Side-chain swaps in a minibinder against ribonuclease VapC

The target was ribonuclease VapC from Pseudomonadota.

Target sequence: MRNILVDTGAIVALIRERDSAHERVVALFASLRGTDQLITTWPVVTECAFVLELHRTAFFDWLLESRVEVVDFDLQAVRSMLEWMKGYRDRQIDFADATLVWLAAARNTDLIVTTDYRDFRTYRLPNRRAFHLLLPEA

Starting binder sequence: MLKKILKKLKKAYRKVAYKKAMYVMKNPNVNAPDASGLTPEEREKIFDKKTGKYQKILDKLQKKIDIVEKLLNA

This is the structural model for those sequences.
């Protein structure tokens, strides 16, 4: 079983047919195994809802029927996110990204579907491993 | 005429790929509890059979696309 993170860009690209990453994201999700578990965080979901303002009801209908697990977290997780963010003091780290880094460690995975390869290639997990980006770059 | 055929083939491919993706995304992880009474292994076999049917269609369409693209680039 693989735990696979998904970010805002990947979810938006799946739903928006005209997104430049749409076909690549569709192909990736079509290739997933029955044992693969997709995971994300509520900040990512909030970003999706904001971006998809014209498609919000369809997005939430999809989310509720999907295999995506939305993982909650508490202030202890936030403390871990802050400790990780200290290594990136010269950058304004997106909070949703920090929650995904925390989730990767919490679920012992480095697998992610993201359209933001530039940022995620620079991140190092708390165990110093790099993310494995499953979505091929365009 | 070949360009029109290619466009139709790619459109068909995209539709089937999307259907496969939606099947994958709407089916629970095979290890998750469900009401079916089936084991995770039985659910995985059903999942693989369904996704395999989609993949056979995609493979046939890809072969046709490859042929038409060769003819256009010759």

All structures and binding changes described here were predicted by computation, and none was measured.

1. When N31D + E44N + F47Q was introduced into the starting binder, predicted binding was greatly weakened. In the binder's second helix, F47 had rested against target R33 and G34. Glutamine kept those contacts, and both Q47 and N44 formed hydrogen bonds to the target backbone, while D31 found no lasting partner. However, binder N29 lost its hold on target T35, and binder N27 its backbone hydrogen bond to target R67. The new polar contacts may have come at the expense of existing ones. The starting binder remained the running best.

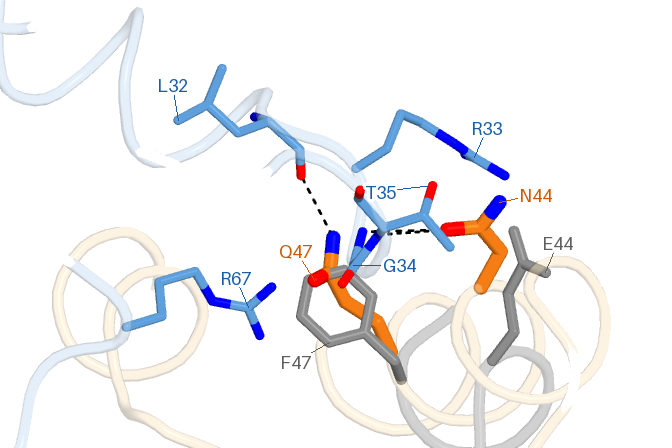
F47Q and E44N are shown with old side chains in gray, new ones in orange, and target L32, R33, G34, T35 and R67 in blue. Dashes in these pictures mark polar contacts in a single prediction; a bond that most other predictions lack is treated as absent in the text.

2. N27T likely made the design a tighter binder than the running best. At the end of the binder's first helix, both residues bonded to target R67 through their backbone. Nearby, binder N29 gained a hydrogen bond to target Q37, while binder V24 lost contact with target L32. Threonine may therefore have acted indirectly, by adjusting the adjoining loop. This candidate became the running best.

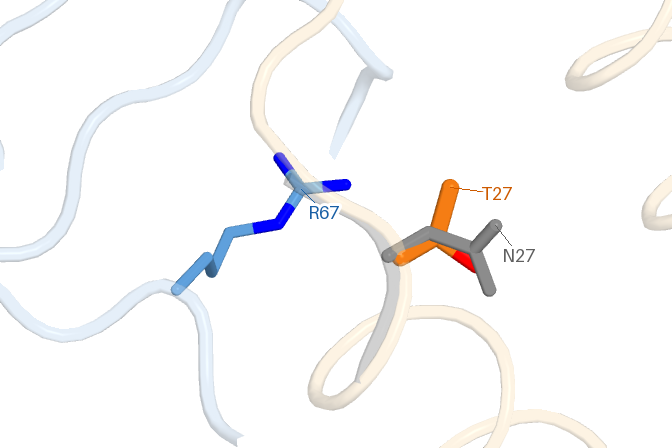
N27T is shown beside target R67.

3. Computationally, the binder carrying Y18F bound comparably to the running best. Either ring reached from the first helix to lie against target H22 and V26, suggesting that the tyrosine hydroxyl contributed little. The swap was not adopted here.

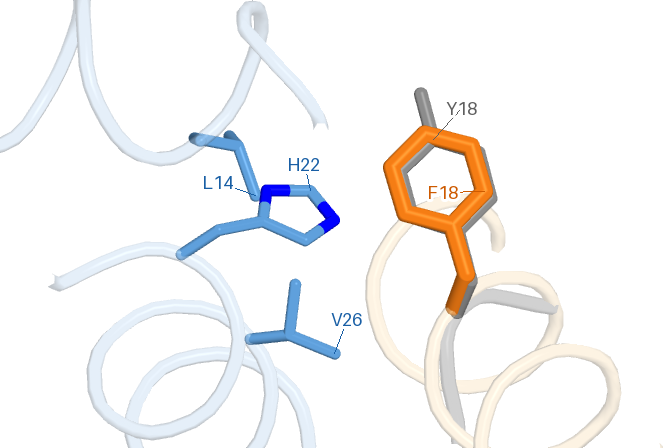
Y18F is shown with target L14, H22 and V26.

4. V24M + E44P + F47H was likely very detrimental to binding, relative to the running best. Binder V24 had touched target A30, and binder F47 had covered target R33 and G34, but this candidate could not be placed reliably on the target. Crowding by methionine or distortion of the second helix by proline was plausible, though no contacts were available to support either idea. The swaps were discarded.

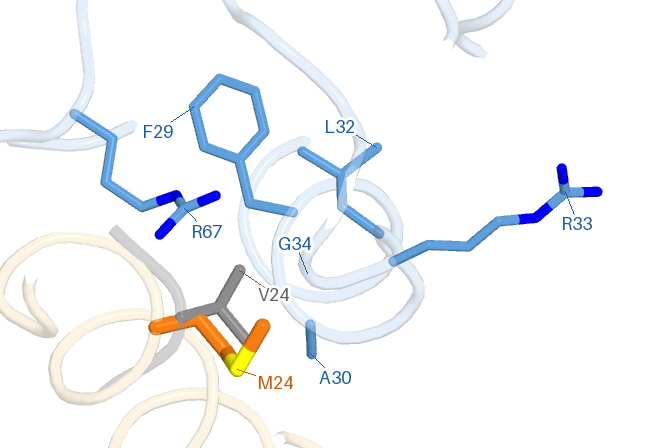
V24M is shown with target F29, A30, L32, R33, G34 and R67.

5. When R14K was introduced into the running best, predicted binding was left essentially unchanged. Lysine preserved the salt bridge from the first helix to target E23, so either long, positively charged side chain appeared to suit this acidic partner. The running best kept R14.

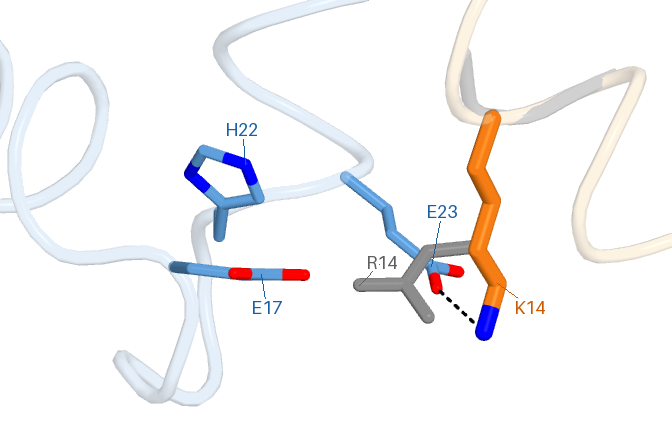
R14K is shown with target E17, H22 and E23.

6. Y18K likely made the design a looser binder than the running best. Lysine formed a salt bridge with target E17 but gave up the ring's contacts with target H22 and V26. Since phenylalanine had been tolerated, aromatic packing seemed more valuable here than the new charge pair, whose attraction would be partly offset by the cost of shedding water. The swap was dropped.

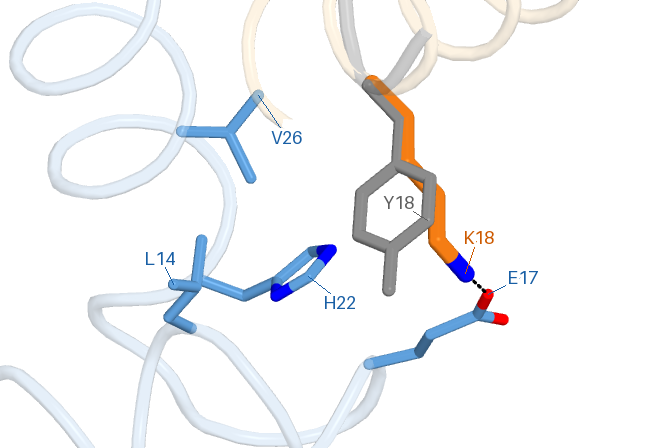
Y18K is shown with target L14, E17, H22 and V26.

7. Computationally, the binder carrying R14Y + E44R bound unfavorably compared with the running best. Y14 touched target H22 and E23 and hydrogen-bonded to the histidine, but the salt bridge was gone. Binder R44 made no stable contact. Binder Y18 also parted from target H22, and binder V24 from target A30. Losing the charge at position 14 may have mattered, although the paired swaps left the cause open. Neither was kept.

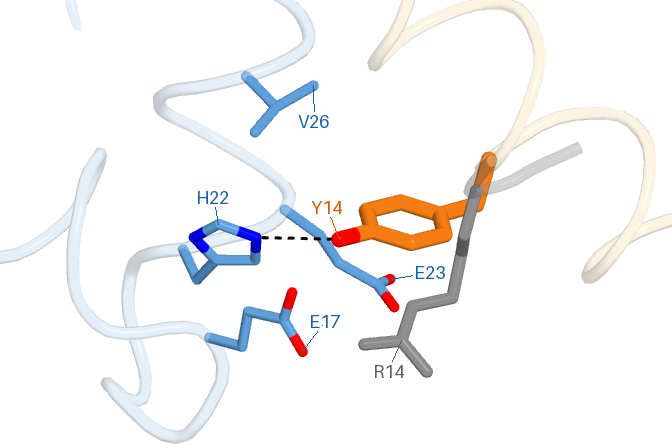
R14Y is shown with target E17, H22, E23 and V26.

8. P28M + A32K was likely beneficial for binding, relative to the running best. In the binder's loop, P28 had only grazed target R67, whereas methionine settled among target L32, D36, Q37 and L38. Binder K32 lay against target R67, and backbone hydrogen bonds to that arginine shifted from binder V24 and T27 to M28 and K32. Binder N29 gained main-chain bonds with target G34 and D36 while losing its bond to target T35. A flexible, nonpolar side chain may have filled unused space and helped the two loops pair, but neither swap was tested alone. Both entered the running best.

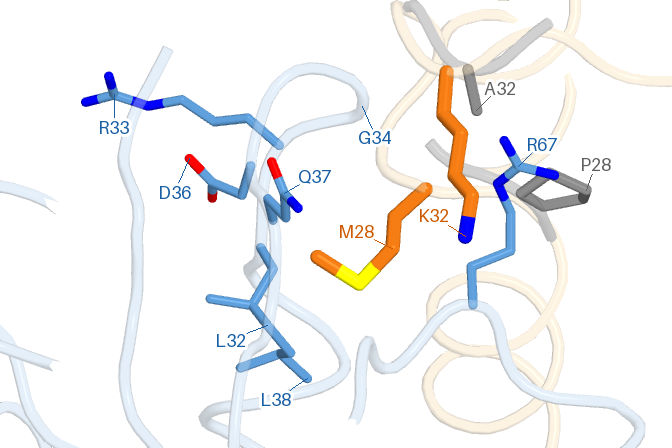
P28M and A32K are shown with the old binder laid onto the new pose, near target L32, D36, Q37, L38 and R67.

9. When K20R + K26R was introduced into the running best, modelled binding was weakened. Both swaps conserved charge in the first helix. R20 retained the contact with target A30 and the hydrogen bond to its backbone, but R26 lost the packing and salt bridge that lysine had made with target E65. That loss offered the most visible explanation, and it suggested that equal charge need not mean equal fit. Both lysines stayed.

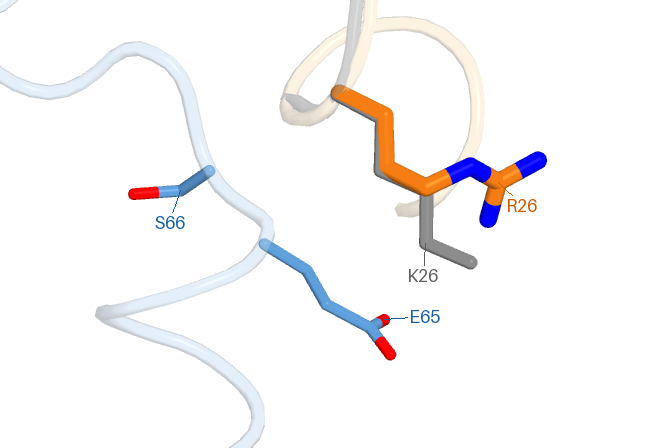
K26R is shown with target E65 and S66.

10. K20V + V30Q likely made the design a much looser binder than the running best. V20 still touched target A30, but its side chain could not donate the hydrogen bond that lysine had supplied. In the loop, Q30 kept valine's contacts with target G34. Binder K26, M28 and K32 lost packing against target E65, Q37 and R67, respectively, although binder M25 reached target L14. The penalty may thus have been spread across the interface. The candidate was set aside.

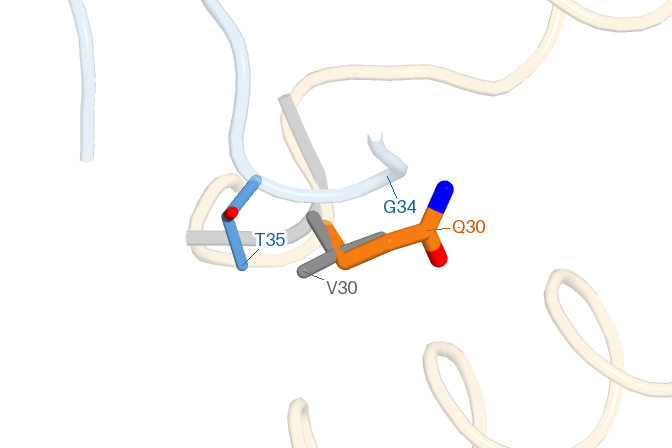
V30Q is shown with target G34 and T35.

11. Computationally, the binder carrying V24L + M28F bound very unfavorably compared with the running best. No trustworthy arrangement of the complex emerged, so new contacts could not be assessed. Binder V24 had sat against target A30, and binder M28 among target L32, D36, Q37 and L38. A larger leucine and a rigid ring might have overfilled this region. Neither swap was retained.

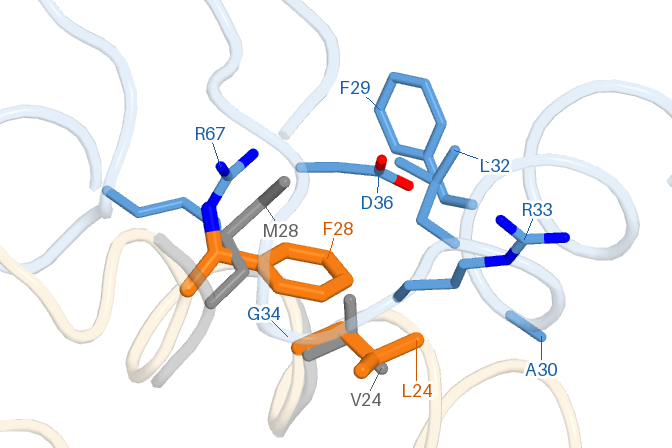
M28F and V24L are shown with target F29, A30, L32, D36 and R67.

12. V24A was likely neutral for binding, relative to the running best. Alanine touched target L32 in place of A30. Binder M28 exchanged target L32 and D36 for target R67 and V68, and binder M25 gained contact with target L14. The neighbors apparently compensated for the smaller side chain by repacking. V24 stayed in the running best.

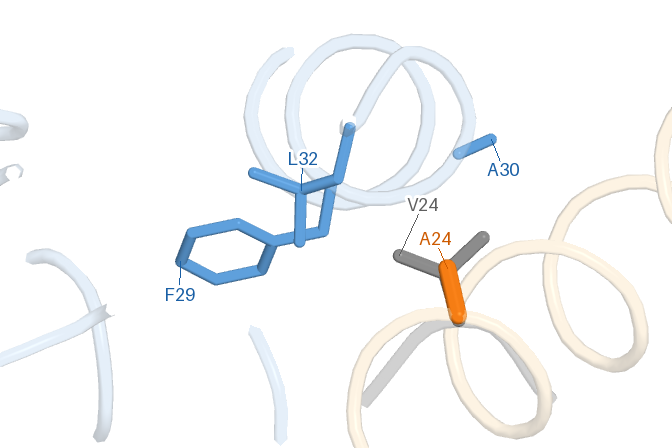
V24A is shown with target F29, A30 and L32.

13. When Y18F + M25L + E44L was introduced into the running best, predicted binding was improved. F18 kept the ring contacts with target H22 and V26. L25 no longer reached target L38 but still met target F29 and W62 and kept the main-chain bond to target R67. Where E44 had only brushed target T35, leucine lay against both G34 and T35. This added nonpolar contact was a plausible source of the gain, especially as Y18F alone had been neutral earlier, but E44L was not isolated. All three swaps were carried forward.

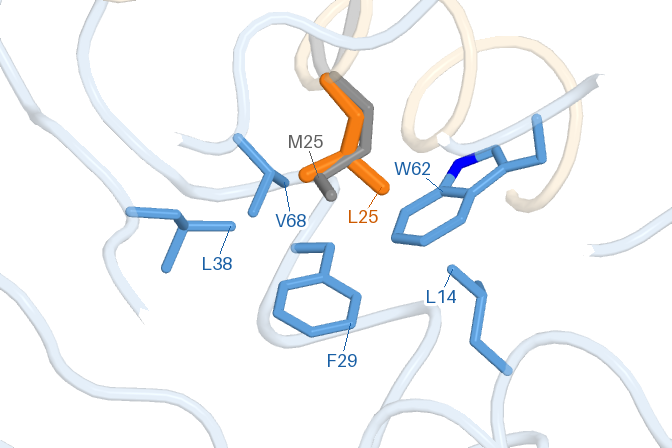
M25L is shown with target L14, F29, L38, W62 and V68.

14. A17V + K32A likely made the binder neither tighter nor looser than the running best. In the first helix, V17 made firmer contact with target V26. A32 lost lysine's packing against target R67 but kept the backbone hydrogen bond, and binder M28 gained contact with that arginine. Either these changes were minor or they offset each other. The running best was unchanged.

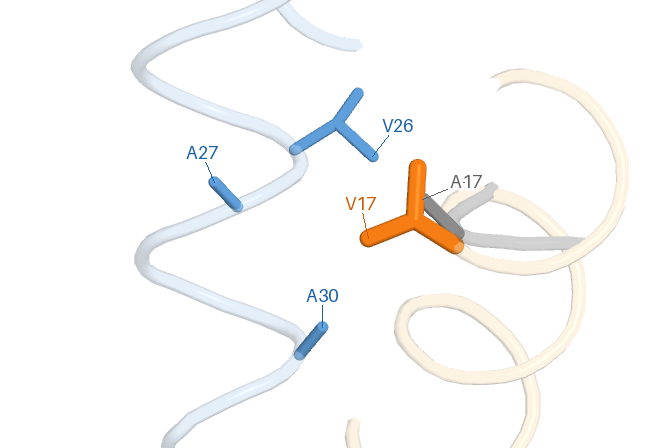
A17V is shown with target V26, A27 and A30.

15. Computationally, the binder carrying A12L + D34S bound comparably to the running best. Position 12 in the first helix made no persistent contact with either side chain, and in the loop S34 gave up only a glancing approach to target R67. Binder P33 gained a backbone hydrogen bond to that arginine without evident benefit. Both swapped positions seemed peripheral, and neither swap was kept.

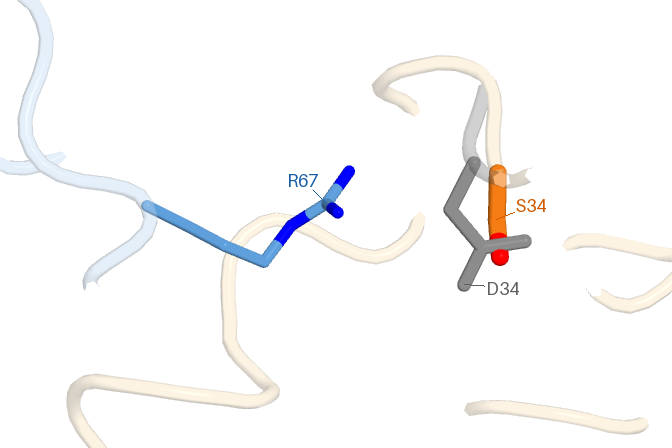
D34S is shown beside target R67.

16. L25S was likely neutral for binding, relative to the running best. Serine lost contact with target F29 but still touched target W62, added a hydrogen bond to it, and preserved the main-chain bond to target R67. The polar interaction may have made up for the smaller nonpolar surface. L25 was retained.

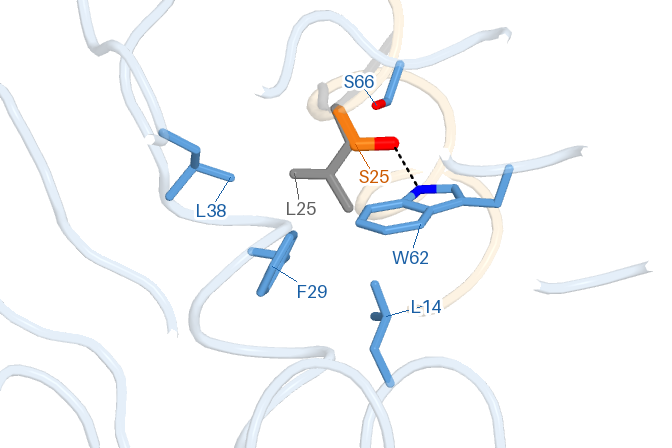
L25S is shown with target L14, F29, L38, W62 and S66.

The best design overall was candidate 13, which carried Y18F + M25L + N27T + P28M + A32K + E44L. It was predicted to bind far better than the starting binder, and its interface was modelled with confidence.

Final binder sequence: MLKKILKKLKKAYRKVAFKKAMYVLKTMNVNKPDASGLTPEERLKIFDKKTGKYQKILDKLQKKIDIVEKLLNA

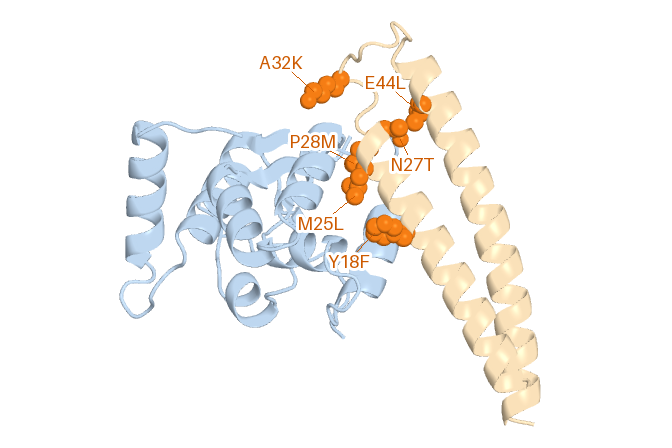
The whole final complex is shown with the target in pale blue, the binder in pale orange, and side chains that differ from the start as orange spheres.

Along the binder's first helix, the predictions favored arginine or lysine at position 14 opposite target E23, an aromatic ring at 18 against target H22 and V26, and lysine at 20 bonding to the backbone of target A30. Binder A21, M22, V24 and L25 covered the largely nonpolar surface formed by target L14, V26, F29, A30, L32 and W62. Position 24 accepted valine or alanine, while 25 accepted leucine or a hydrogen-bonding serine, and threonine was preferred to asparagine at 27.

In the binder's loop, the favored designs placed methionine at 28 against target L32 and D36 to L38, paired the backbone of N29 and V30 with the target's loop, and held target R67 through backbone hydrogen bonds, including one from position 32 that did not require lysine. From the second helix, nonpolar L44 and F47 covered target R33 to T35.

The predictions argued against trading the ring at binder position 18 for lysine. Less certainly, because the swaps came in groups, they also disfavored added bulk at 24 and 28, proline at 44, polar replacements at 47, arginine at 26, and loss of the positive side chains at 14 and 20.